# Side-chain replacements in a minibinder against UPF0102 protein Pcatena_08320

The starting design is a 65-residue minibinder that lays its first strand alongside a strand of its target, the UPF0102 protein Pcatena_08320 from Parolsenella. All structures and effects on binding described here are computed predictions, not laboratory measurements.

Target sequence: MEALDYRHKPVCELTPHEVGRLGEDIAASFLEMRGYEILDRNWRSSQGEADIVCRDGAEHVLVEVKSRALPPDYELAVYPEVAVDAEKLARYANMRLAYQARFEVPPSVRLDVIAVTLEEREERKAHVHYLRGISLQEVC

Starting design: PPRFDRDYLHVEYELDDEPPDAATIILPDGRIIPDVDLDEALRIVDRLKAAGILNIELRAYKRPR

Folding the sequences together gives this model.
Amino acid sequence: MEALDYRHKPVCELTPHEVGRLGEDIAASFLEMRGYEILDRNWRSSQGEADIVCRDGAEHVLVEVKSRALPPDYELAVYPEVAVDAEKLARYANMRLAYQARFEVPPSVRLDVIAVTLEEREERKAHVHYLRGISLQEVC
Amino acid sequence: PPRFDRDYLHVEYELDDEPPDAATIILPDGRIIPDVDLDEALRIVDRLKAAGILNIELRAYKRPR
């Protein structure tokens, strides 16, 4: 009953929890399609959280997944914006250090963002916008 | 209008039980590599990234019968 039940629901009937779960599943599949290895889900530390942890070759990646569902008549031409301010950059830097601290020889760590937009104009679709490598030295 | 000097990729997925088997690749300069097998599309995207081409759009879908 509960497994994959949300996969066949109309997009307009998905709860916020289901949108988040479906979005995370889609993001994980996308990363695997890209050849990344999924290492963990819902990683937590005192410094913050990552929805997905994966490996891109030798580099470890902390991934934030942002999910939304659109009404049927919404325009899809607008790119998702990822606003990163100084406070958020500091949090990401602390998260990276917390992650690295669990290793005797810390890996290189990158921060990625995946925005998943769910819509259903003719068919149920997801749009995945992948922003690889959020730089802590560069601000928007 | 990406704010990052990083790899940007847009992928569309159908939300049914059938996995995608095809994709269309849209390059940042507007050129299109239409309707290729998904395996090949992923290989093409990987090669383009290795050549320094960023902000690639890949639209993955299931071909109609």

Binder residues D7, L9, V11, Y13 and L15 form backbone hydrogen bonds with target residues R132, Y130, V128, A126 and R124, respectively. Beside this antiparallel pairing lies a target helix bearing I26, F30, M33 and R34, which meets side chains from both the binder's strand and its first helix. Each step makes one replacement in the running best, initially the starting design.

Step 1. On this prediction, L42K would make binding weaker. L42, in the binder's first helix, rests against target M33, whereas the lysine variant cannot be placed reliably on the target. A charge is probably unwelcome beside the nonpolar methionine, and L42 stays.

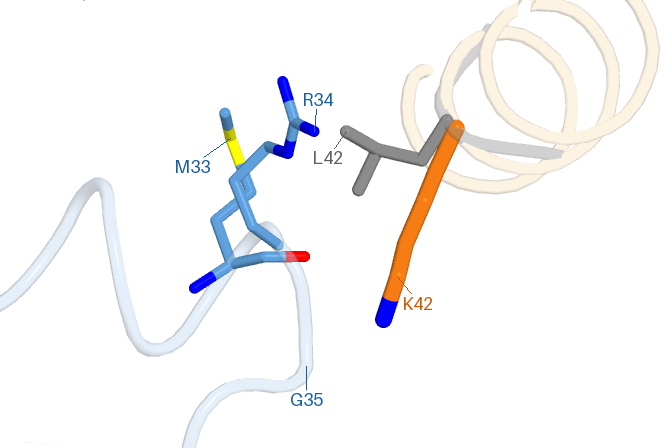
L42K, with the variant laid onto the earlier pose, showing the old side chain in gray, the new in orange and target M33, R34 and G35 in blue. Throughout, dashed lines are the polar contacts of just the one model drawn; the text follows the consensus of the predictions, so the two can differ.

Step 2. The binder is altered by L9F, and its predicted grip on the target loosens. L9 sits in the pairing strand, touching target F30 and bonding to the backbone of Y130. The variant's pose is uncertain, so crowding by the larger ring is only a possible explanation. L9 is retained.

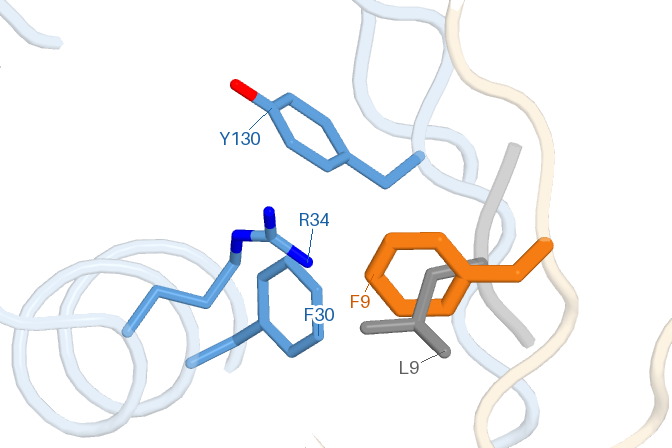
L9F with target F30, R34 and Y130.

Step 3. With L42F, modelled binding to the target rises sharply. Where leucine reaches only target M33, phenylalanine also meets F30 and R34. Elsewhere, binder Y13 gains contact with target A126, and binder P20 with M33. The broad ring appears to cover the target helix more fully, and this variant becomes the running best.

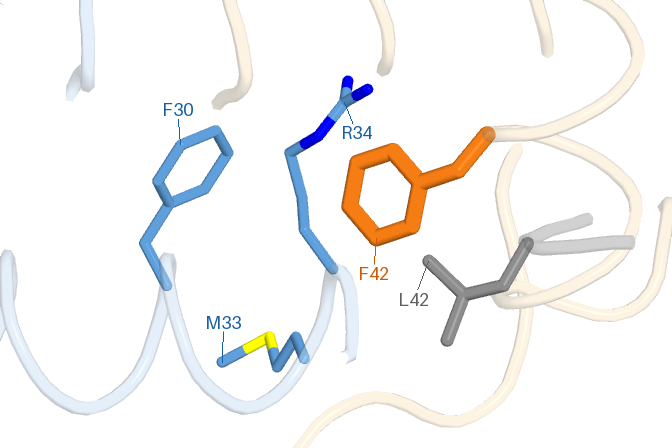
L42F with target F30, M33 and R34.

Step 4. Carrying Y8K, the binder is expected to attach less firmly. Y8, early in the pairing strand, lies against target H129 and L131, while lysine only grazes these and their neighbours. A flexible, charged chain seems a poor substitute for the flat ring, so Y8 stays.

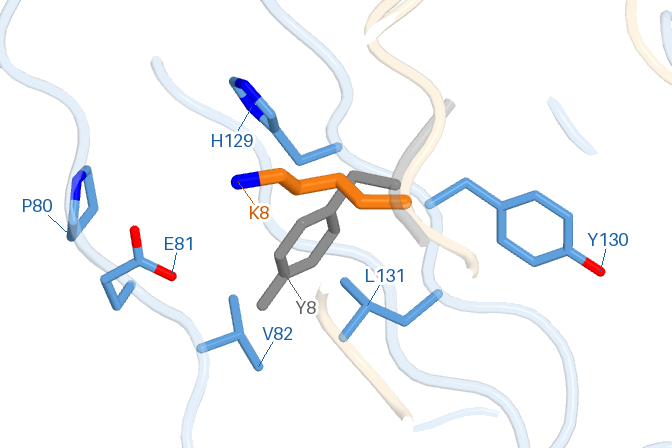
Y8K with target P80, E81, V82, H129, Y130 and L131.

Step 5. The E14P variant is predicted to be a weaker binder than the running best. E14, at the end of the strand, contacts target E123 and K125. Proline removes the like-charge pairing with E123 but hardly reaches either residue, and its constrained backbone may suit the strand poorly. The replacement is dropped.

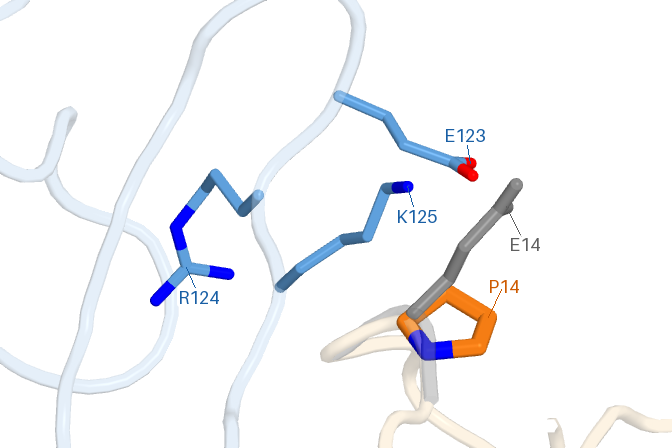
E14P with target E123, R124 and K125.

Step 6. If L38F is made, the binder is computed to bind worse. Both leucine and phenylalanine touch target M33 from this helix position, and binder E12 and Y13 even gain contacts with target K125 and V128, respectively. The contacts do not explain the decline. L38 is kept.

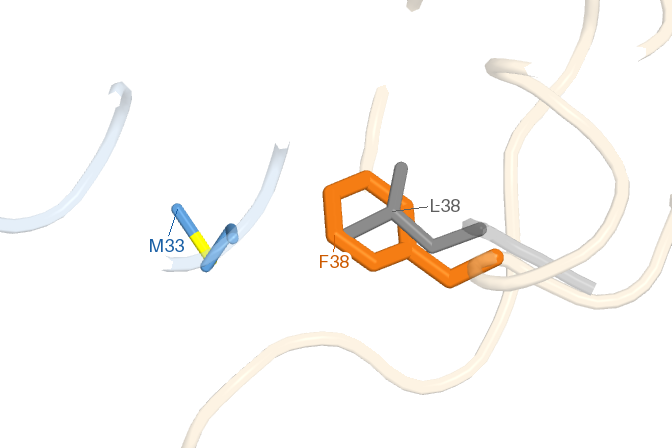
L38F with target M33.

Step 7. V11F would make binding stronger, on this prediction. The strand residue keeps its backbone bond to target V128 and its contact with F30, and the ring now also presses against M33 and V128. Binder Y13 gains contact with target I26. Phenylalanine probably fills nonpolar space that valine leaves open, and it joins F42 in the running best.

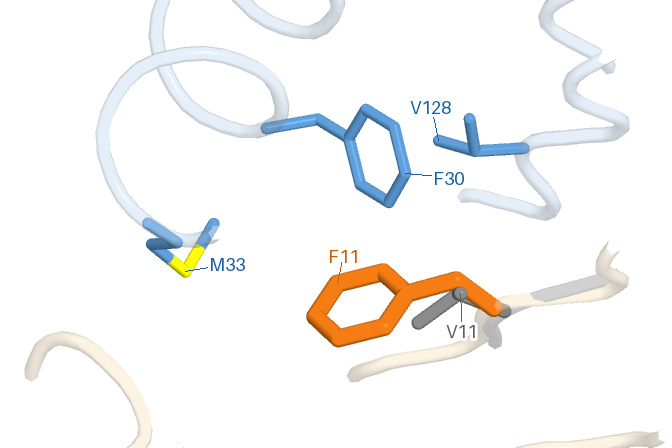
V11F with target F30, M33 and V128.

Step 8. P2R leaves the binder's modelled grip about as it was. P2, in the N-terminal loop, touches target E81, while arginine finds no lasting partner despite its complementary charge. The proline contact appears to matter little, and the running best is unchanged.

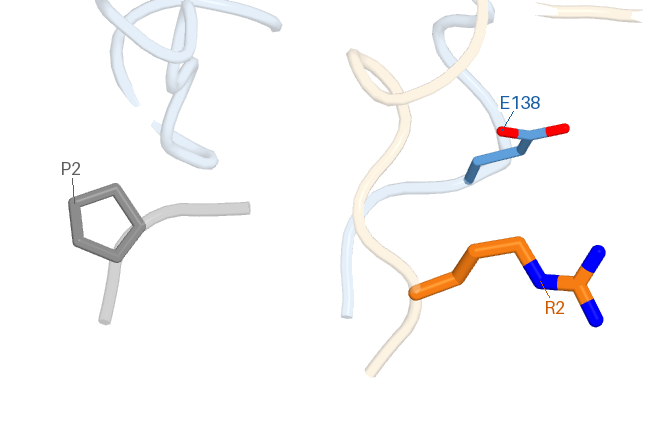
P2R, with the old binder laid onto the new pose and target E138 drawn.

Step 9. With F4I, predicted binding holds roughly steady. F4, in the same loop, rests on target P80 and V82, and isoleucine maintains no contact with the target. This patch seems to add little, and the replacement is not carried forward.

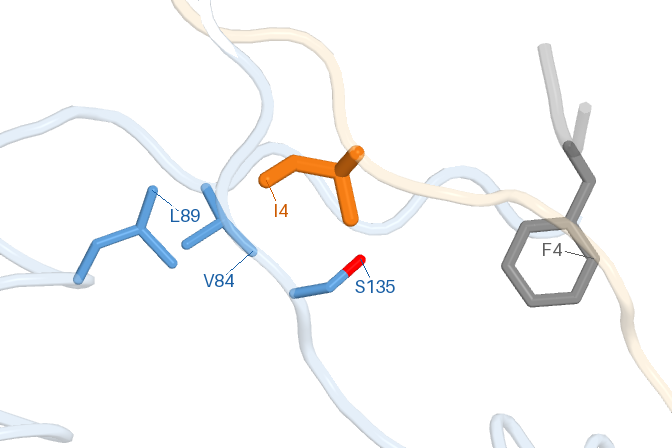
F4I, with the old binder laid onto the new pose and target V84, L89 and S135 drawn.

Step 10. Carrying F11Y, the binder is predicted to attach far less firmly. Tyrosine keeps the contacts with target F30, M33 and V128 and the backbone bond, although binder P20 loses touch with M33. The added hydroxyl is probably costly to bury among nonpolar side chains, where it would give up its hydrogen bonds to water. F11 stays.

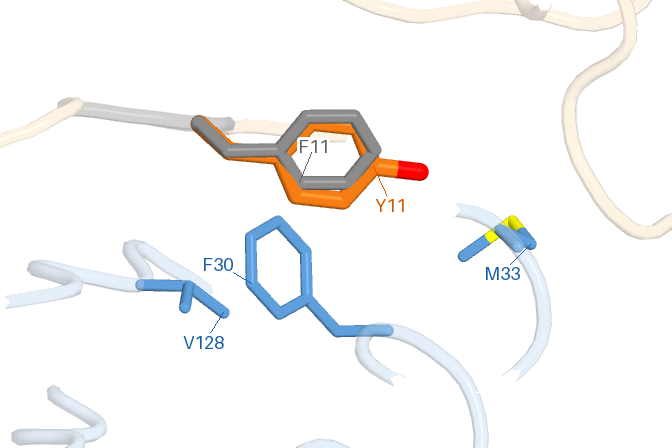
F11Y with target F30, M33 and V128.

Step 11. The H10T variant is computed to be neither clearly stronger nor weaker. In the strand, H10 hydrogen-bonds to target H127 and lies against both H127 and H129. Threonine keeps only the H129 contact, while binder L9 gains one with target Y130. The hydrogen bond seems dispensable or compensated, and the running best keeps H10.

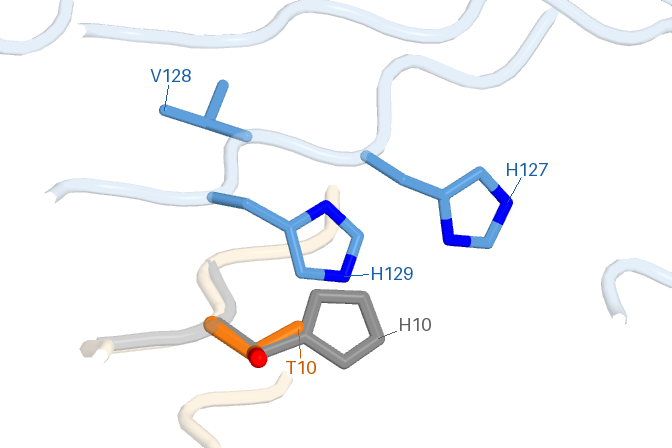
H10T with target H127, V128 and H129.

Step 12. If F42L is made, the binder is expected to bind far worse. Restoring leucine to the helix gives up target F30 and M33 and leaves only R34. This agrees with step 3 and suggests that the ring at binder position 11 cannot stand in for F42, which is retained.

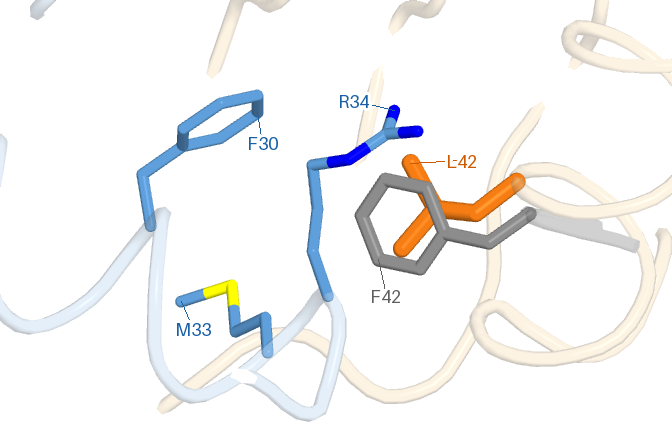
F42L with target F30, M33 and R34.

Step 13. On this prediction, R59I would make binding essentially no different. Position 59 lies in the binder's fourth strand, where neither side chain engages the target consistently, which probably explains the indifference. R59 stays.

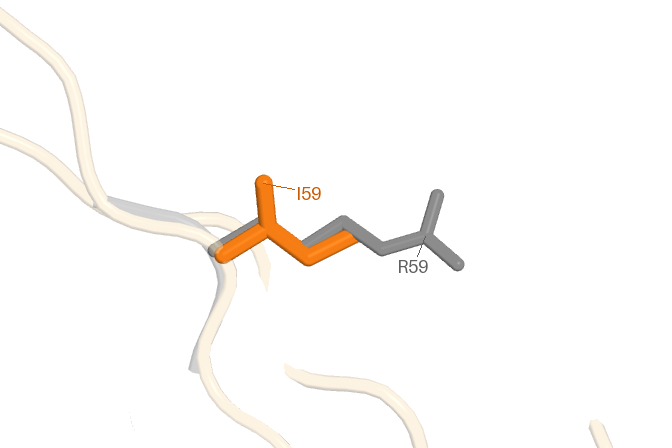
R59I, with no target residue close enough to be drawn.

Step 14. The binder is altered by F4N, and its computed grip stays much the same. The small, polar asparagine gives up the loop's contacts with target P80 and V82, as isoleucine does. The ring again appears unnecessary, though the running best keeps it.

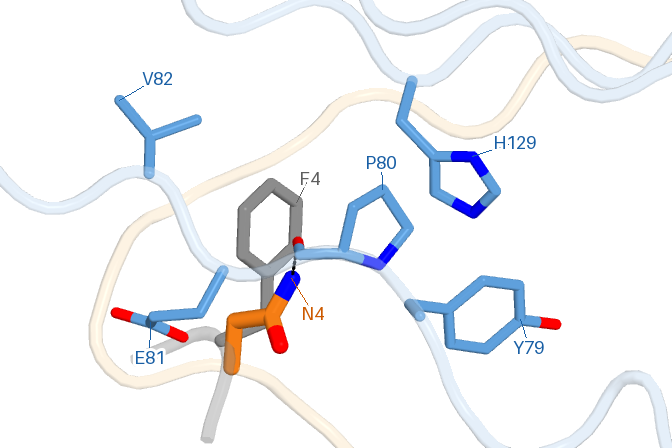
F4N with target Y79, P80, E81, V82 and H129.

Step 15. With P20L, modelled binding holds about level. Either residue touches target M33 from this binder loop, while binder L15 loses contact with target K125 in the variant. Leucine seems to offer nothing beyond the nonpolar contact that proline supplies, and P20 remains.

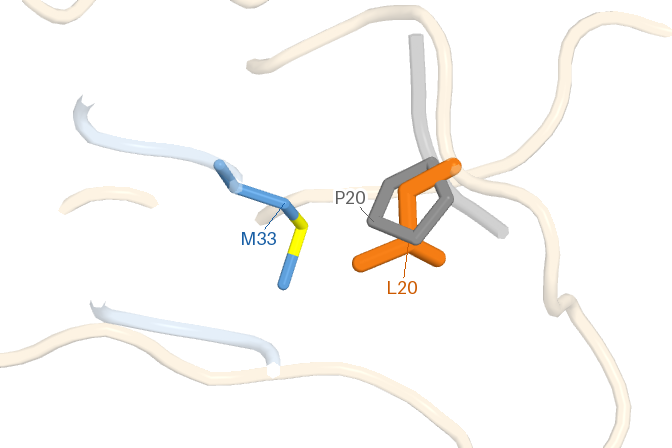
P20L with target M33.

Step 16. Carrying K49W, the binder is predicted to attach more firmly. K49, in the first helix, has no stable partner, whereas tryptophan lies against target R34, Y130 and R132. Binder D7 also gains a backbone hydrogen bond and a salt bridge with R132. A large ring that can stack on arginine and tyrosine plausibly suits this basic patch better than another positive charge. W49 enters the running best.

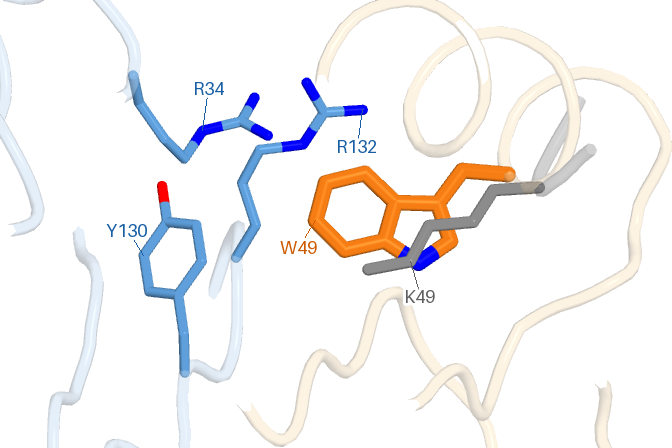
K49W with target R34, Y130 and R132.

Step 17. The L15I variant is, as modelled, about as strong a binder as the running best. Just past the strand, isoleucine preserves the contacts with target I26, R124 and A126 and the backbone bond to R124. It loses target K125, while binder Y13 gains target M33. Either aliphatic shape seems adequate, and L15 is kept.

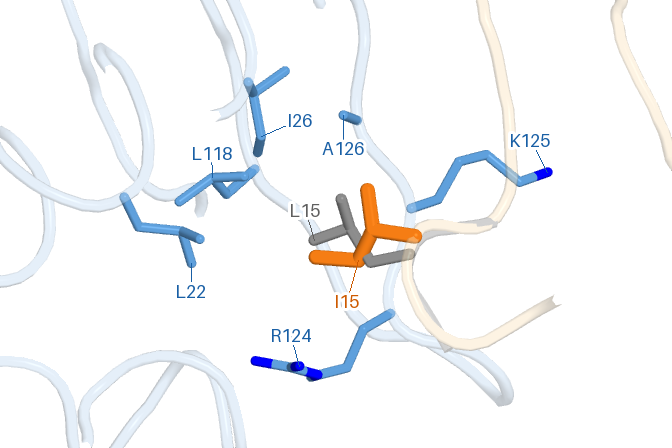
L15I with target L22, I26, L118, R124, K125 and A126.

Step 18. If E12L is made, the binder is expected to bind about equally well. E12 touches target H127 from the strand, and leucine reaches K125 as well. The added contact may be offset by losing a negative charge near that lysine. The replacement is not adopted.

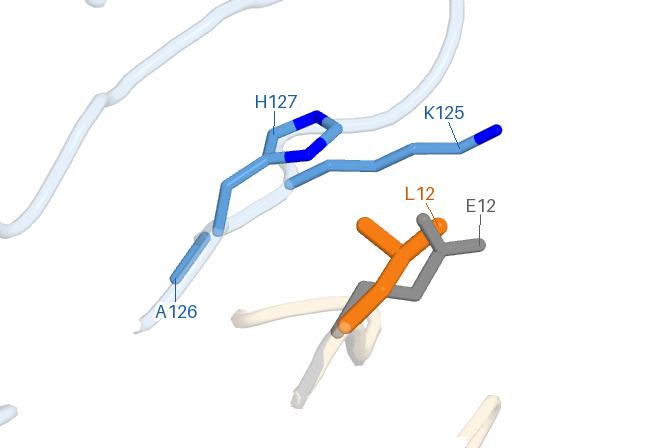
E12L with target K125, A126 and H127.

The best design overall is the step 16 variant, carrying V11F, L42F and K49W. It is predicted to bind far better than the starting design, and its interface is modelled with confidence.

Final design: PPRFDRDYLHFEYELDDEPPDAATIILPDGRIIPDVDLDEAFRIVDRLWAAGILNIELRAYKRPR

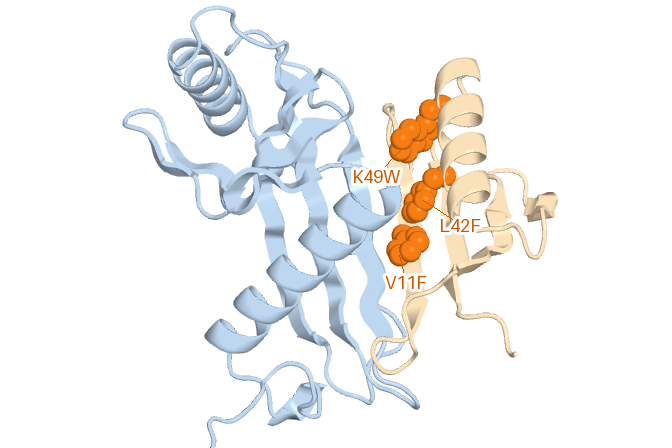
The final complex, with the target in pale blue, the binder in pale orange and side chains that differ from the start as orange spheres.

The predictions favor a binder that pairs its backbone with target residues 124 to 132 and covers the adjoining helix with aromatic side chains. Phenylalanines at binder positions 11 and 42 share target F30 and M33. Tryptophan at 49 meets target R34, Y130 and R132, while binder D46 forms salt bridges with both arginines and D7 with R132. Along and just beyond the binder's strand, tyrosine suits position 8, leucine 9, glutamate 14, and leucine or isoleucine 15. Positions 2, 4, 10, 12, 20 and 59 tolerate the replacements tried.

The predictions argue most strongly against a hydroxyl on the ring at binder position 11 and a return to leucine at 42. They also disfavor lysine at 8 or 42 and proline at 14. Aromatic bulk is favored where it reaches additional target surface, as at 11, 42 and 49, whereas at 9 and 38 leucine is preferred to phenylalanine.